The binder covered a largely helical surface of a bacterial Hpt domain-containing protein, where hydrophobic side chains lay beside a cluster of acidic ones. All structures and binding outcomes described here were computed, not measured, and these predictions have not been tested by experiment.

Target sequence: MFDLNKVMEMVEGDKELLKELLNLFFSDYPEKLAKIHHALEKNDAKTVYETAHSLKGACGNLGLSRAYNLSLEIEKMCKEGKLERVEEAYKKLVKELDEFKQFVSDINL

Starting nanobody sequence: DVQLQESGGGLVQAGGSLRLSCAASGSTSDIIAMGWWRQAPGKEREFVARIVGRRLTKLADSVKGRFTISIDSAENTLALQMNRLKPEDTAVYYCFAAAGARYWGQGTQVTVSS

Here is the predicted structure of the unmutated complex.
């Protein structure tokens, strides 16, 4: 279940700012996911780590706890040299963010 | 946490210009938006301008064409260039930042005399 309470508190009820932050995130996350995917295909752990770190921060700003934790898992796998384990977490992260986008669309802010 | 320090306020004649700055310190990598609100005596605080993701700008209709918002690339320093100032622009100007929470500066006084 997605919960926008943290981000709503951050914007102090300013719905226009909330929409701008969400739209920025929705324009950005597909590119970051694609970058992770391409880096995985090339065994480029540094790029996977850096991109996952960026996505983790964005998810944290929006209070997306599950996506944040999935991004953190990917970071840790890269640091531990366990790149082969990233694919499962990556697929869950893609699903989670796409579901969040659909959730926001359904509530029609 | 993020700390915000405004500067650049003062007294200026109508038609003149001022440039406000807001320096951010602390956990500045968490900042996703910065901007300016203002509050005139006896009025509610009103939106002036913001920048989101360091690239998406918005200005209030009352200041479009006169004010410009920007961020200094190296320093997380927000600027508000205010041209063709009017007496109705007289207010305390507050910097804000969104970074997991919303943070406010202490305010800087802008006074535009006729």
């Amino acid at each position: 279940m997605f919960d926008l309470n943290k981000v709503m508190e951050m914007v102090e009820g300013d719905k226009e700012l909330l929409k701008e932050l969400l739209n920025l995130f929705f324009s950005d996350y597909p590119e970051k996911l694609a970058k992770i995917h391409h880096a995985l295909e090339k065994n480029d752990a540094k790029t996977v780590y850096e991109t996952a770190h960026s996505l983790k921060g964005a998810c944290g700003n929006l209070g997306l706890s599950r996506a944040y934790n999935l991004s953190l898992e990917i970071e840790k796998m890269c640091k531990e040299g366990k790149l082969e384990r990233v694919e499962e977490a990556y697929k869950k992260l893609v699903k989670e963010l796409d579901e969040f986008k659909q959730f926001v669309s359904d509530i029609n802010l | 946490d993020v700390q915000l320090q405004e500067s650049g306020g003062g007294l200026v004649q109508a038609g003149g210009s001022l440039r406000l700055s807001c320096a951010a310190s602390g956990s500045t990598s968490d900042i996703i938006a910065m901007g300016w609100w203002r509050q005139a005596p006896g009025k509610e605080r009103e939106f002036v301008a913001r920048i989101v993701g360091r690239r998406l700008t918005k200005l209030a209709d009352s200041v479009k064409g006169r004010f410009t918002i920007s961020i200094d690339s190296a320093e997380n320093t927000l600027a508000l260039q205010m041209n063709r100032l009017k007496p109705e622009d007289t207010a305390v100007y507050y910097c804000f930042a969104a970074a997991g929470a919303r943070y406010w500066g202490q305010g800087t006084q802008v006074t535009v005399s006729s």

Residues are numbered sequentially along each chain, without an antibody numbering scheme. Every mutation was made in the binder, and each trial was compared with the parent, the best design up to that point.

## Trial 1: I32P

I32, in CDR1, packed against target M10 and L21. The models suggested that I32P may render the binder far more potent at binding the target. Proline kept L21 and exchanged M10 for N61, while binder L56 gained contact with target E20 and binder R55 lost its salt bridge to target D28. The compact ring may have fitted better or stiffened the loop. I32P was carried forward.

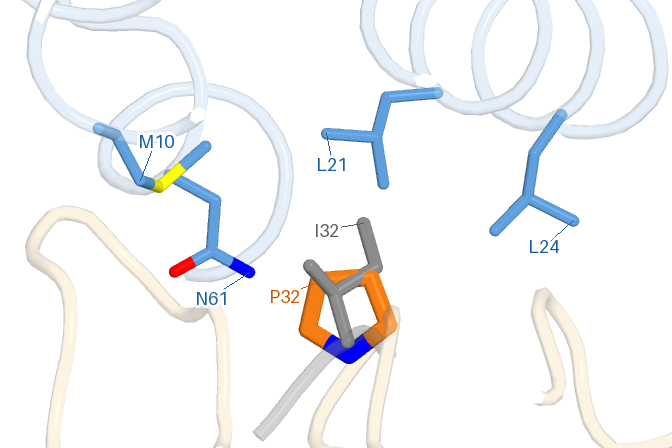
I32P beside target M10, L21, L24 and N61, with the old side chain gray, the new one orange and target residues blue. In every panel, a dashed line is a polar contact in that particular model; the text follows the consensus of the predictions, so the two can differ.

## Trial 2: A101R

A101, in CDR3, only grazed target M10. A101R was predicted to leave binding about as it was. Arginine made no more of that contact, suggesting that its added length and charge found no partner. The parent was retained.

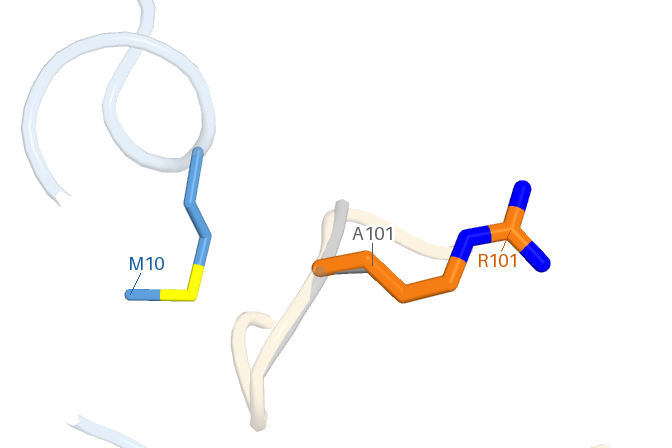
A101R with target M10.

## Trial 3: A98L and A101R

In CDR3, A98 lay against target M10, which A101 merely brushed. Tighter binding was computed for A98L with A101R. L98 reached L17 as well as M10, and binder R102 gained packing on M10. Since A101R alone had changed little, the gain probably came from leucine filling hydrophobic space that alanine had left open. Both mutations entered the parent.

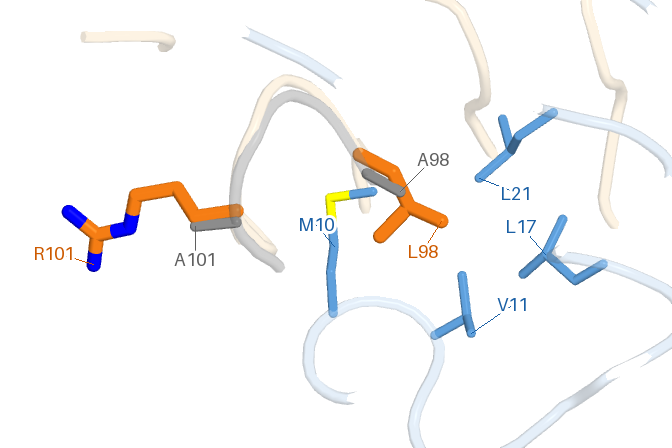
A98L and A101R with target M10, V11, L17 and L21.

## Trial 4: R50G and R102S

R50, in CDR2, formed salt bridges with target D14 and E20 and lay on L17. R102, in CDR3, packed on M10 and E12 and paired with the charge of E12. R50G with R102S was expected to make the binder far less potent. No reliable binding orientation emerged. Losing positive charge opposite an acidic surface was a plausible cause, though the two effects could not be separated. The pair was rejected.

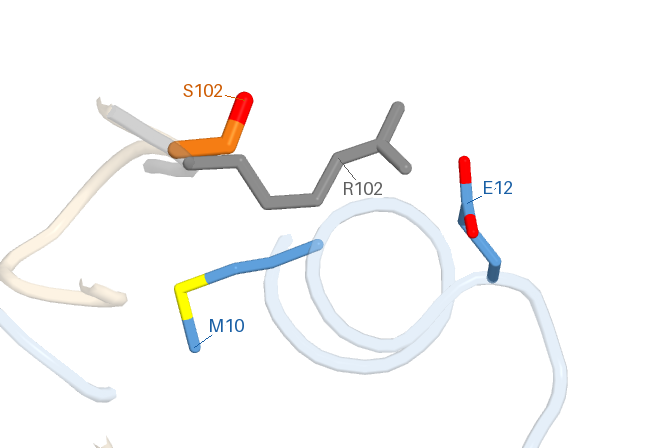
R102S with target M10 and E12, the variant superimposed on the earlier design's pose.

## Trial 5: D30N

D30, in CDR1, made only glancing contact with target N61. In the models, D30N left binding essentially unchanged. Asparagine hydrogen-bonded to N61 and the backbone of S54, and packed on G57 and A58. These additions brought no evident benefit, perhaps because they replaced comparable bonds to water. The parent stood.

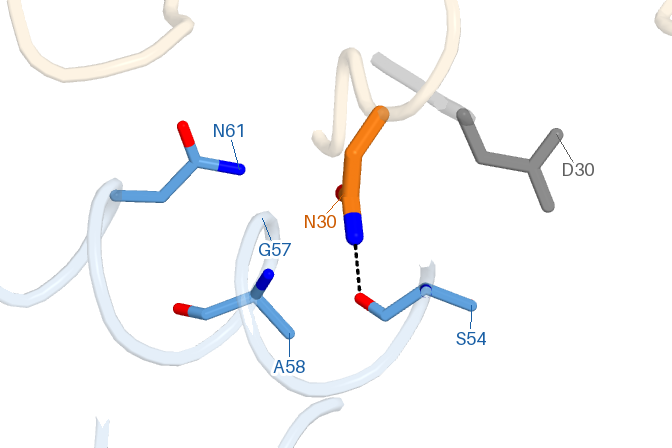
D30N with target S54, G57, A58 and N61.

## Trial 6: R55D and L56V

In CDR2, R55 had no lasting target contact, and L56 rested on target E20. Calculation gave tighter binding for R55D with L56V. D55 also lacked a steady partner, V56 kept E20, and binder V52 gained packing on target L21. The loop may have settled more snugly, but neither mutation could be credited alone. Both were carried forward.

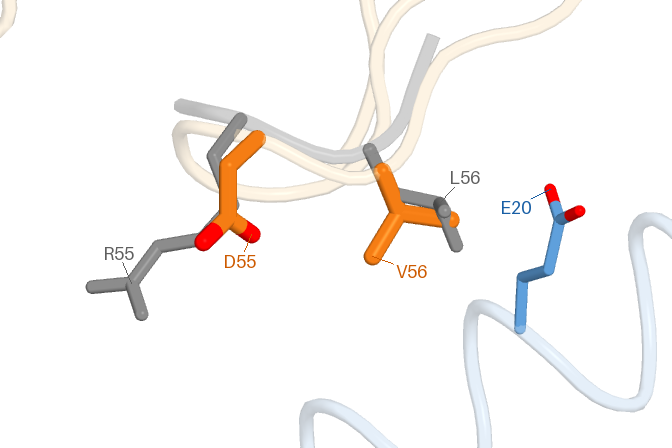
L56V and R55D with target E20.

## Trial 7: V56I and R102Y

V56 lay on target E20. R102 hydrogen-bonded to the backbone of target E9 and M10, packed on M10 and E12, and formed a salt bridge with E12. V56I with R102Y was predicted to render the binder less potent. I56 kept E20 and binder K58 gained packing on target E16, but Y102 retained only packing on E12. Loss of arginine's polar bonds was the likelier cause, although it was not isolated. Neither mutation was kept.

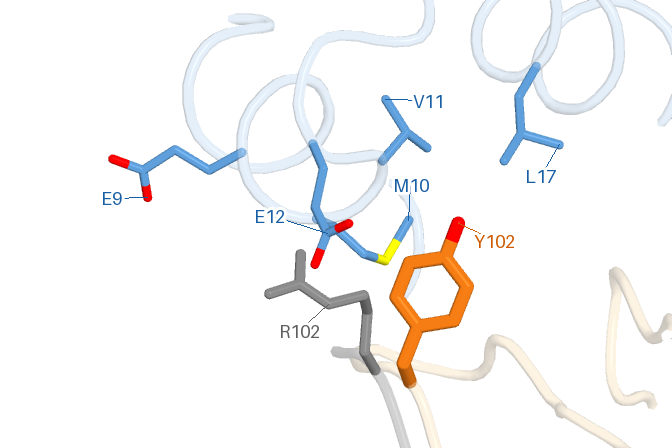
R102Y with target E9, M10, V11, E12 and L17.

## Trial 8: P32K and L98I

P32 contacted target L21 and N61, while L98 covered target M10 and L17. P32K with L98I greatly weakened predicted binding. K32 lay on L24 instead, I98 lost L17, and binder R102 stopped packing on M10, although binder K58 gained packing on E16. A flexible, charged lysine and a differently branched isoleucine may both have suited the hydrophobic patch poorly. The parent was unchanged.

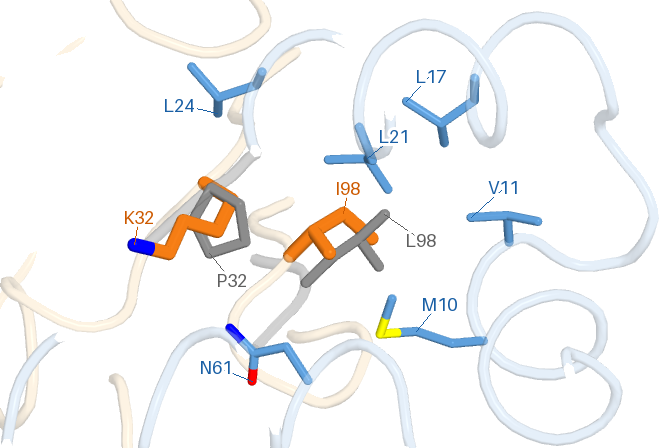
P32K and L98I with target M10, V11, L17, L21, L24 and N61.

## Trial 9: R50L and L98F

R50 bridged target D14 and E20, and shared L17 with L98, which also touched M10. Much weaker binding was computed for R50L with L98F, and the complex could not be modelled with confidence. Leucine cannot form salt bridges, and phenylalanine may have been too bulky, so either could have contributed. Both were discarded.

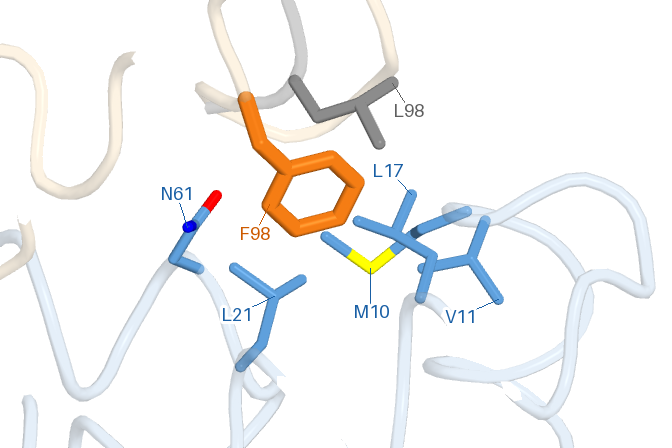
L98F with target M10, V11, L17, L21 and N61.

## Trial 10: G100L and R102K

In CDR3, the backbone of G100 hydrogen-bonded to target N61, and R102 engaged target E9, M10 and E12. G100L with R102K was expected to leave the binder far less potent. L100 preserved its bond and added packing on G60 and N61, whereas K102 kept only the E12 salt bridge. Charge alone may not replace arginine's broad hydrogen-bonding group, though leucine could also have strained the loop. The pair was dropped.

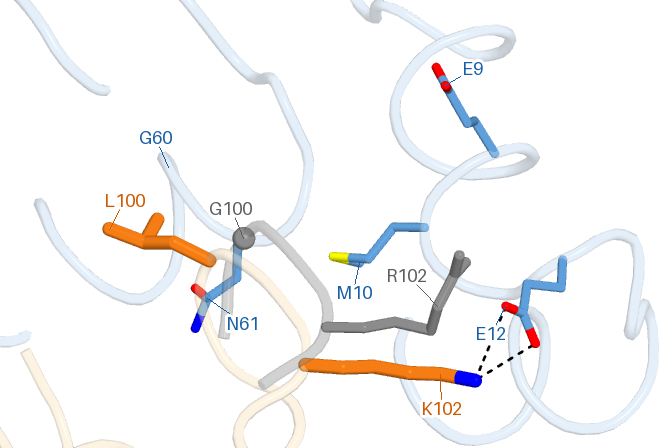
R102K and G100L with target E9, M10, E12, G60 and N61.

## Trial 11: D30Q and R101K

D30 and R101 only skimmed target N61 and M10, respectively. D30Q with R101K left modelled binding about the same. Both replacements remained just as marginal, consistent with tolerant positions at the rim of the interface. The parent was kept.

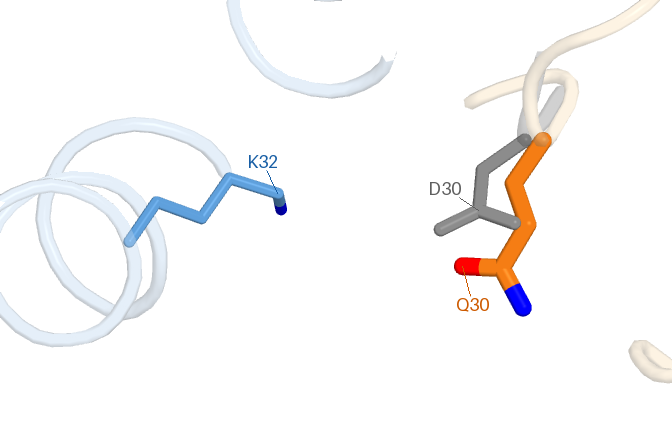
D30Q with target K32.

## Trial 12: D30N and T57I

D30 brushed target N61, and T57, in CDR2, had no persistent contact. Computed binding was virtually unaltered by D30N with T57I. N30 again engaged target S54, G57, A58 and N61 without evident gain, and I57 found no steady partner. Neither was adopted.

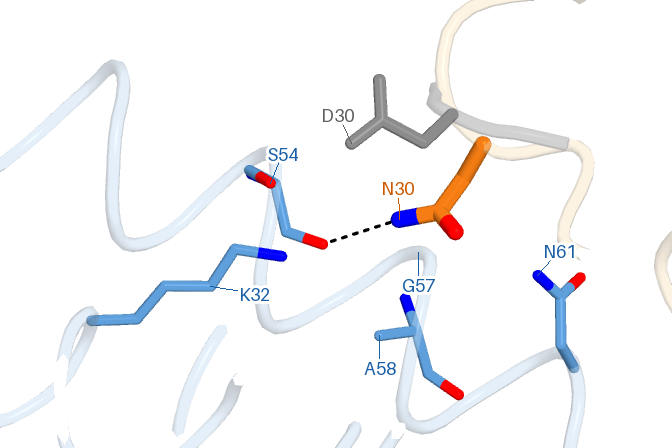
D30N with target K32, S54, G57, A58 and N61.

## Trial 13: R54P

R54, in CDR2, made no consistent contact with the target. The models indicated that R54P may leave the binder about equally potent. Proline just reached target L24, and binder R102 lost its packing on M10. The loop apparently tolerated a rigid residue here, but the parent remained in place.

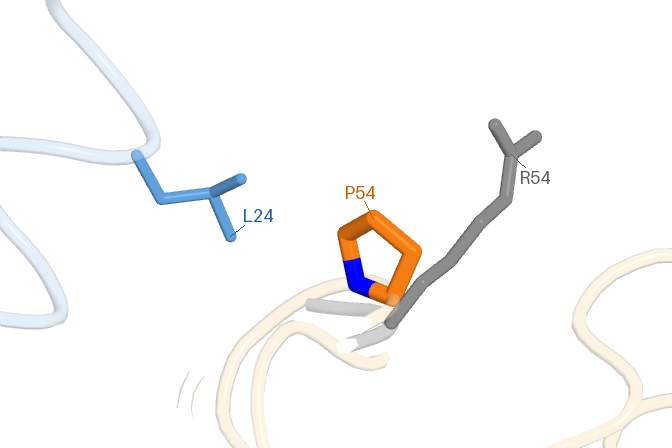
R54P with target L24.

## Trial 14: T28I and G100A

T28, in CDR1, hydrogen-bonded to target H53, as the G100 backbone did to target N61. T28I with G100A had little effect on predicted binding. I28 lost touch with the target, while A100 kept the backbone bond. The H53 bond therefore seemed dispensable, and a methyl group acceptable at position 100. The parent was retained.

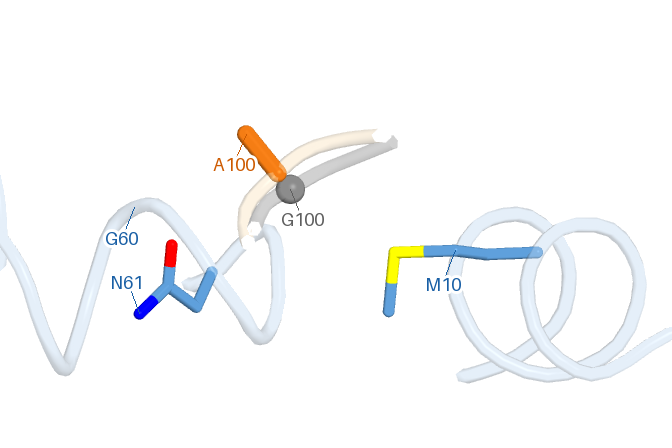
G100A with target M10, G60 and N61.

## Trial 15: A33T and V52P

A33, in CDR1, lightly touched target L21, and V52, in CDR2, packed against target E20, L21 and L24. Far weaker binding was calculated for A33T with V52P, and no dependable pose was found. Proline may have distorted CDR2, or threonine crowded L21, but there were no contacts from which to judge. Both were rejected.

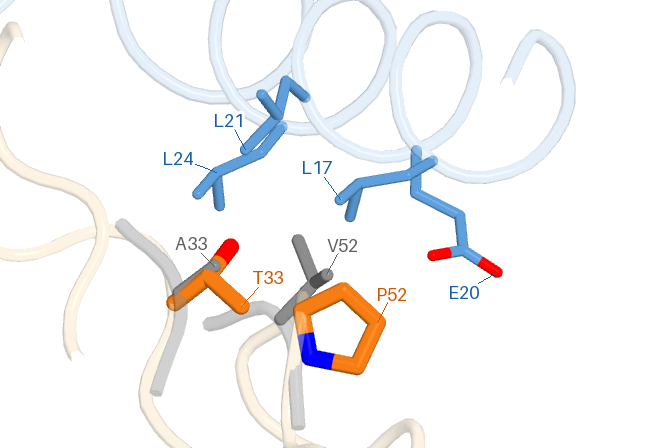
V52P and A33T with target L17, E20, L21 and L24.

## Trial 16: T57I and L98I

T57 lacked a stable partner, and L98 lay on target M10 and L17. T57I with L98I was predicted to make the binder less potent. I57 still had no steady contact, and I98 kept both partners, but binder R102 lost its packing on M10 while binder K58 gained packing on E16. As T57I had appeared harmless in trial 12, isoleucine's branching near the backbone was the likelier cause. The parent stood.

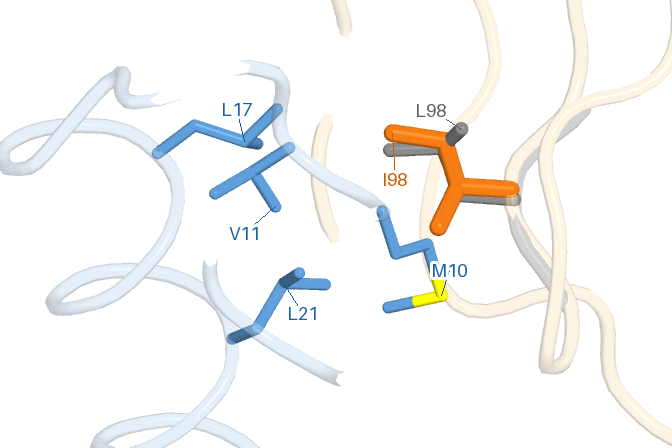
L98I with target M10, V11, L17 and L21.

## Trial 17: L98R

L98 sat against target M10 and L17. L98R weakened binding in the models. Arginine kept L17 and gained a salt bridge to E12 and a hydrogen bond to the M10 backbone, but neither it nor binder R102 now packed on M10. The polar bonds apparently did not repay the lost hydrophobic fit, and the mutation was discarded.

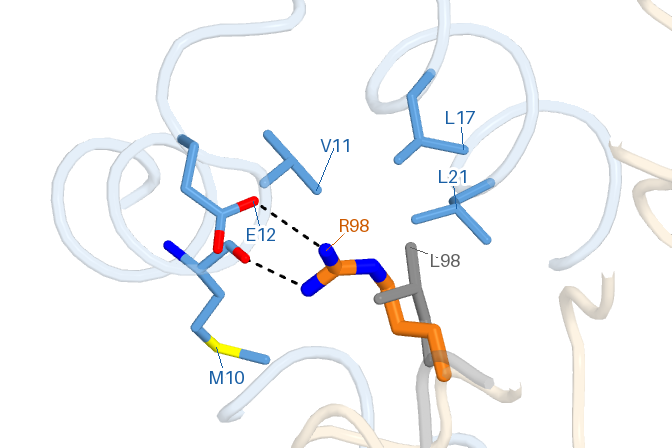
L98R with target M10, V11, E12, L17 and L21.

## The resulting design

The best design was that of trial 6, carrying I32P, R55D, L56V, A98L and A101R. Its interface was modelled with confidence, and it was predicted to bind far better than the starting nanobody.

Final sequence: DVQLQESGGGLVQAGGSLRLSCAASGSTSDIPAMGWWRQAPGKEREFVARIVGRDVTKLADSVKGRFTISIDSAENTLALQMNRLKPEDTAVYYCFALAGRRYWGQGTQVTVSS

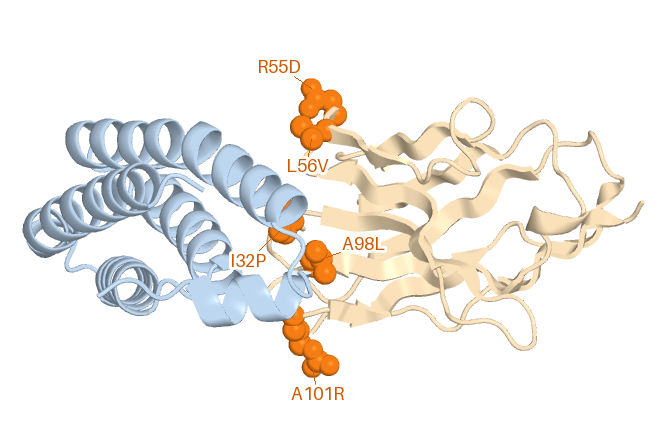
The final complex, with the target pale blue, the binder pale orange and side chains that differ from the start as orange spheres.

The predictions favored close nonpolar packing on target M10, L17, L21 and L24, supplied by proline at binder position 32, valine at 52 and leucine at 98. Around this patch they favored arginine at 50, facing target D14 and E20, and at 102, facing E12 and the backbone of E9 and M10, although those positions were only varied in pairs. Binder V56 on E20, K58 opposite E16 and a small residue at 100, bonded through its backbone to N61, supported this core. Binder positions 28, 30, 54, 57 and 101 tolerated the replacements tried without evident gain. The models argued against replacing R50 or R102, placing a positive charge at 32 or 98, substituting isoleucine or phenylalanine for L98, and combining A33T with V52P.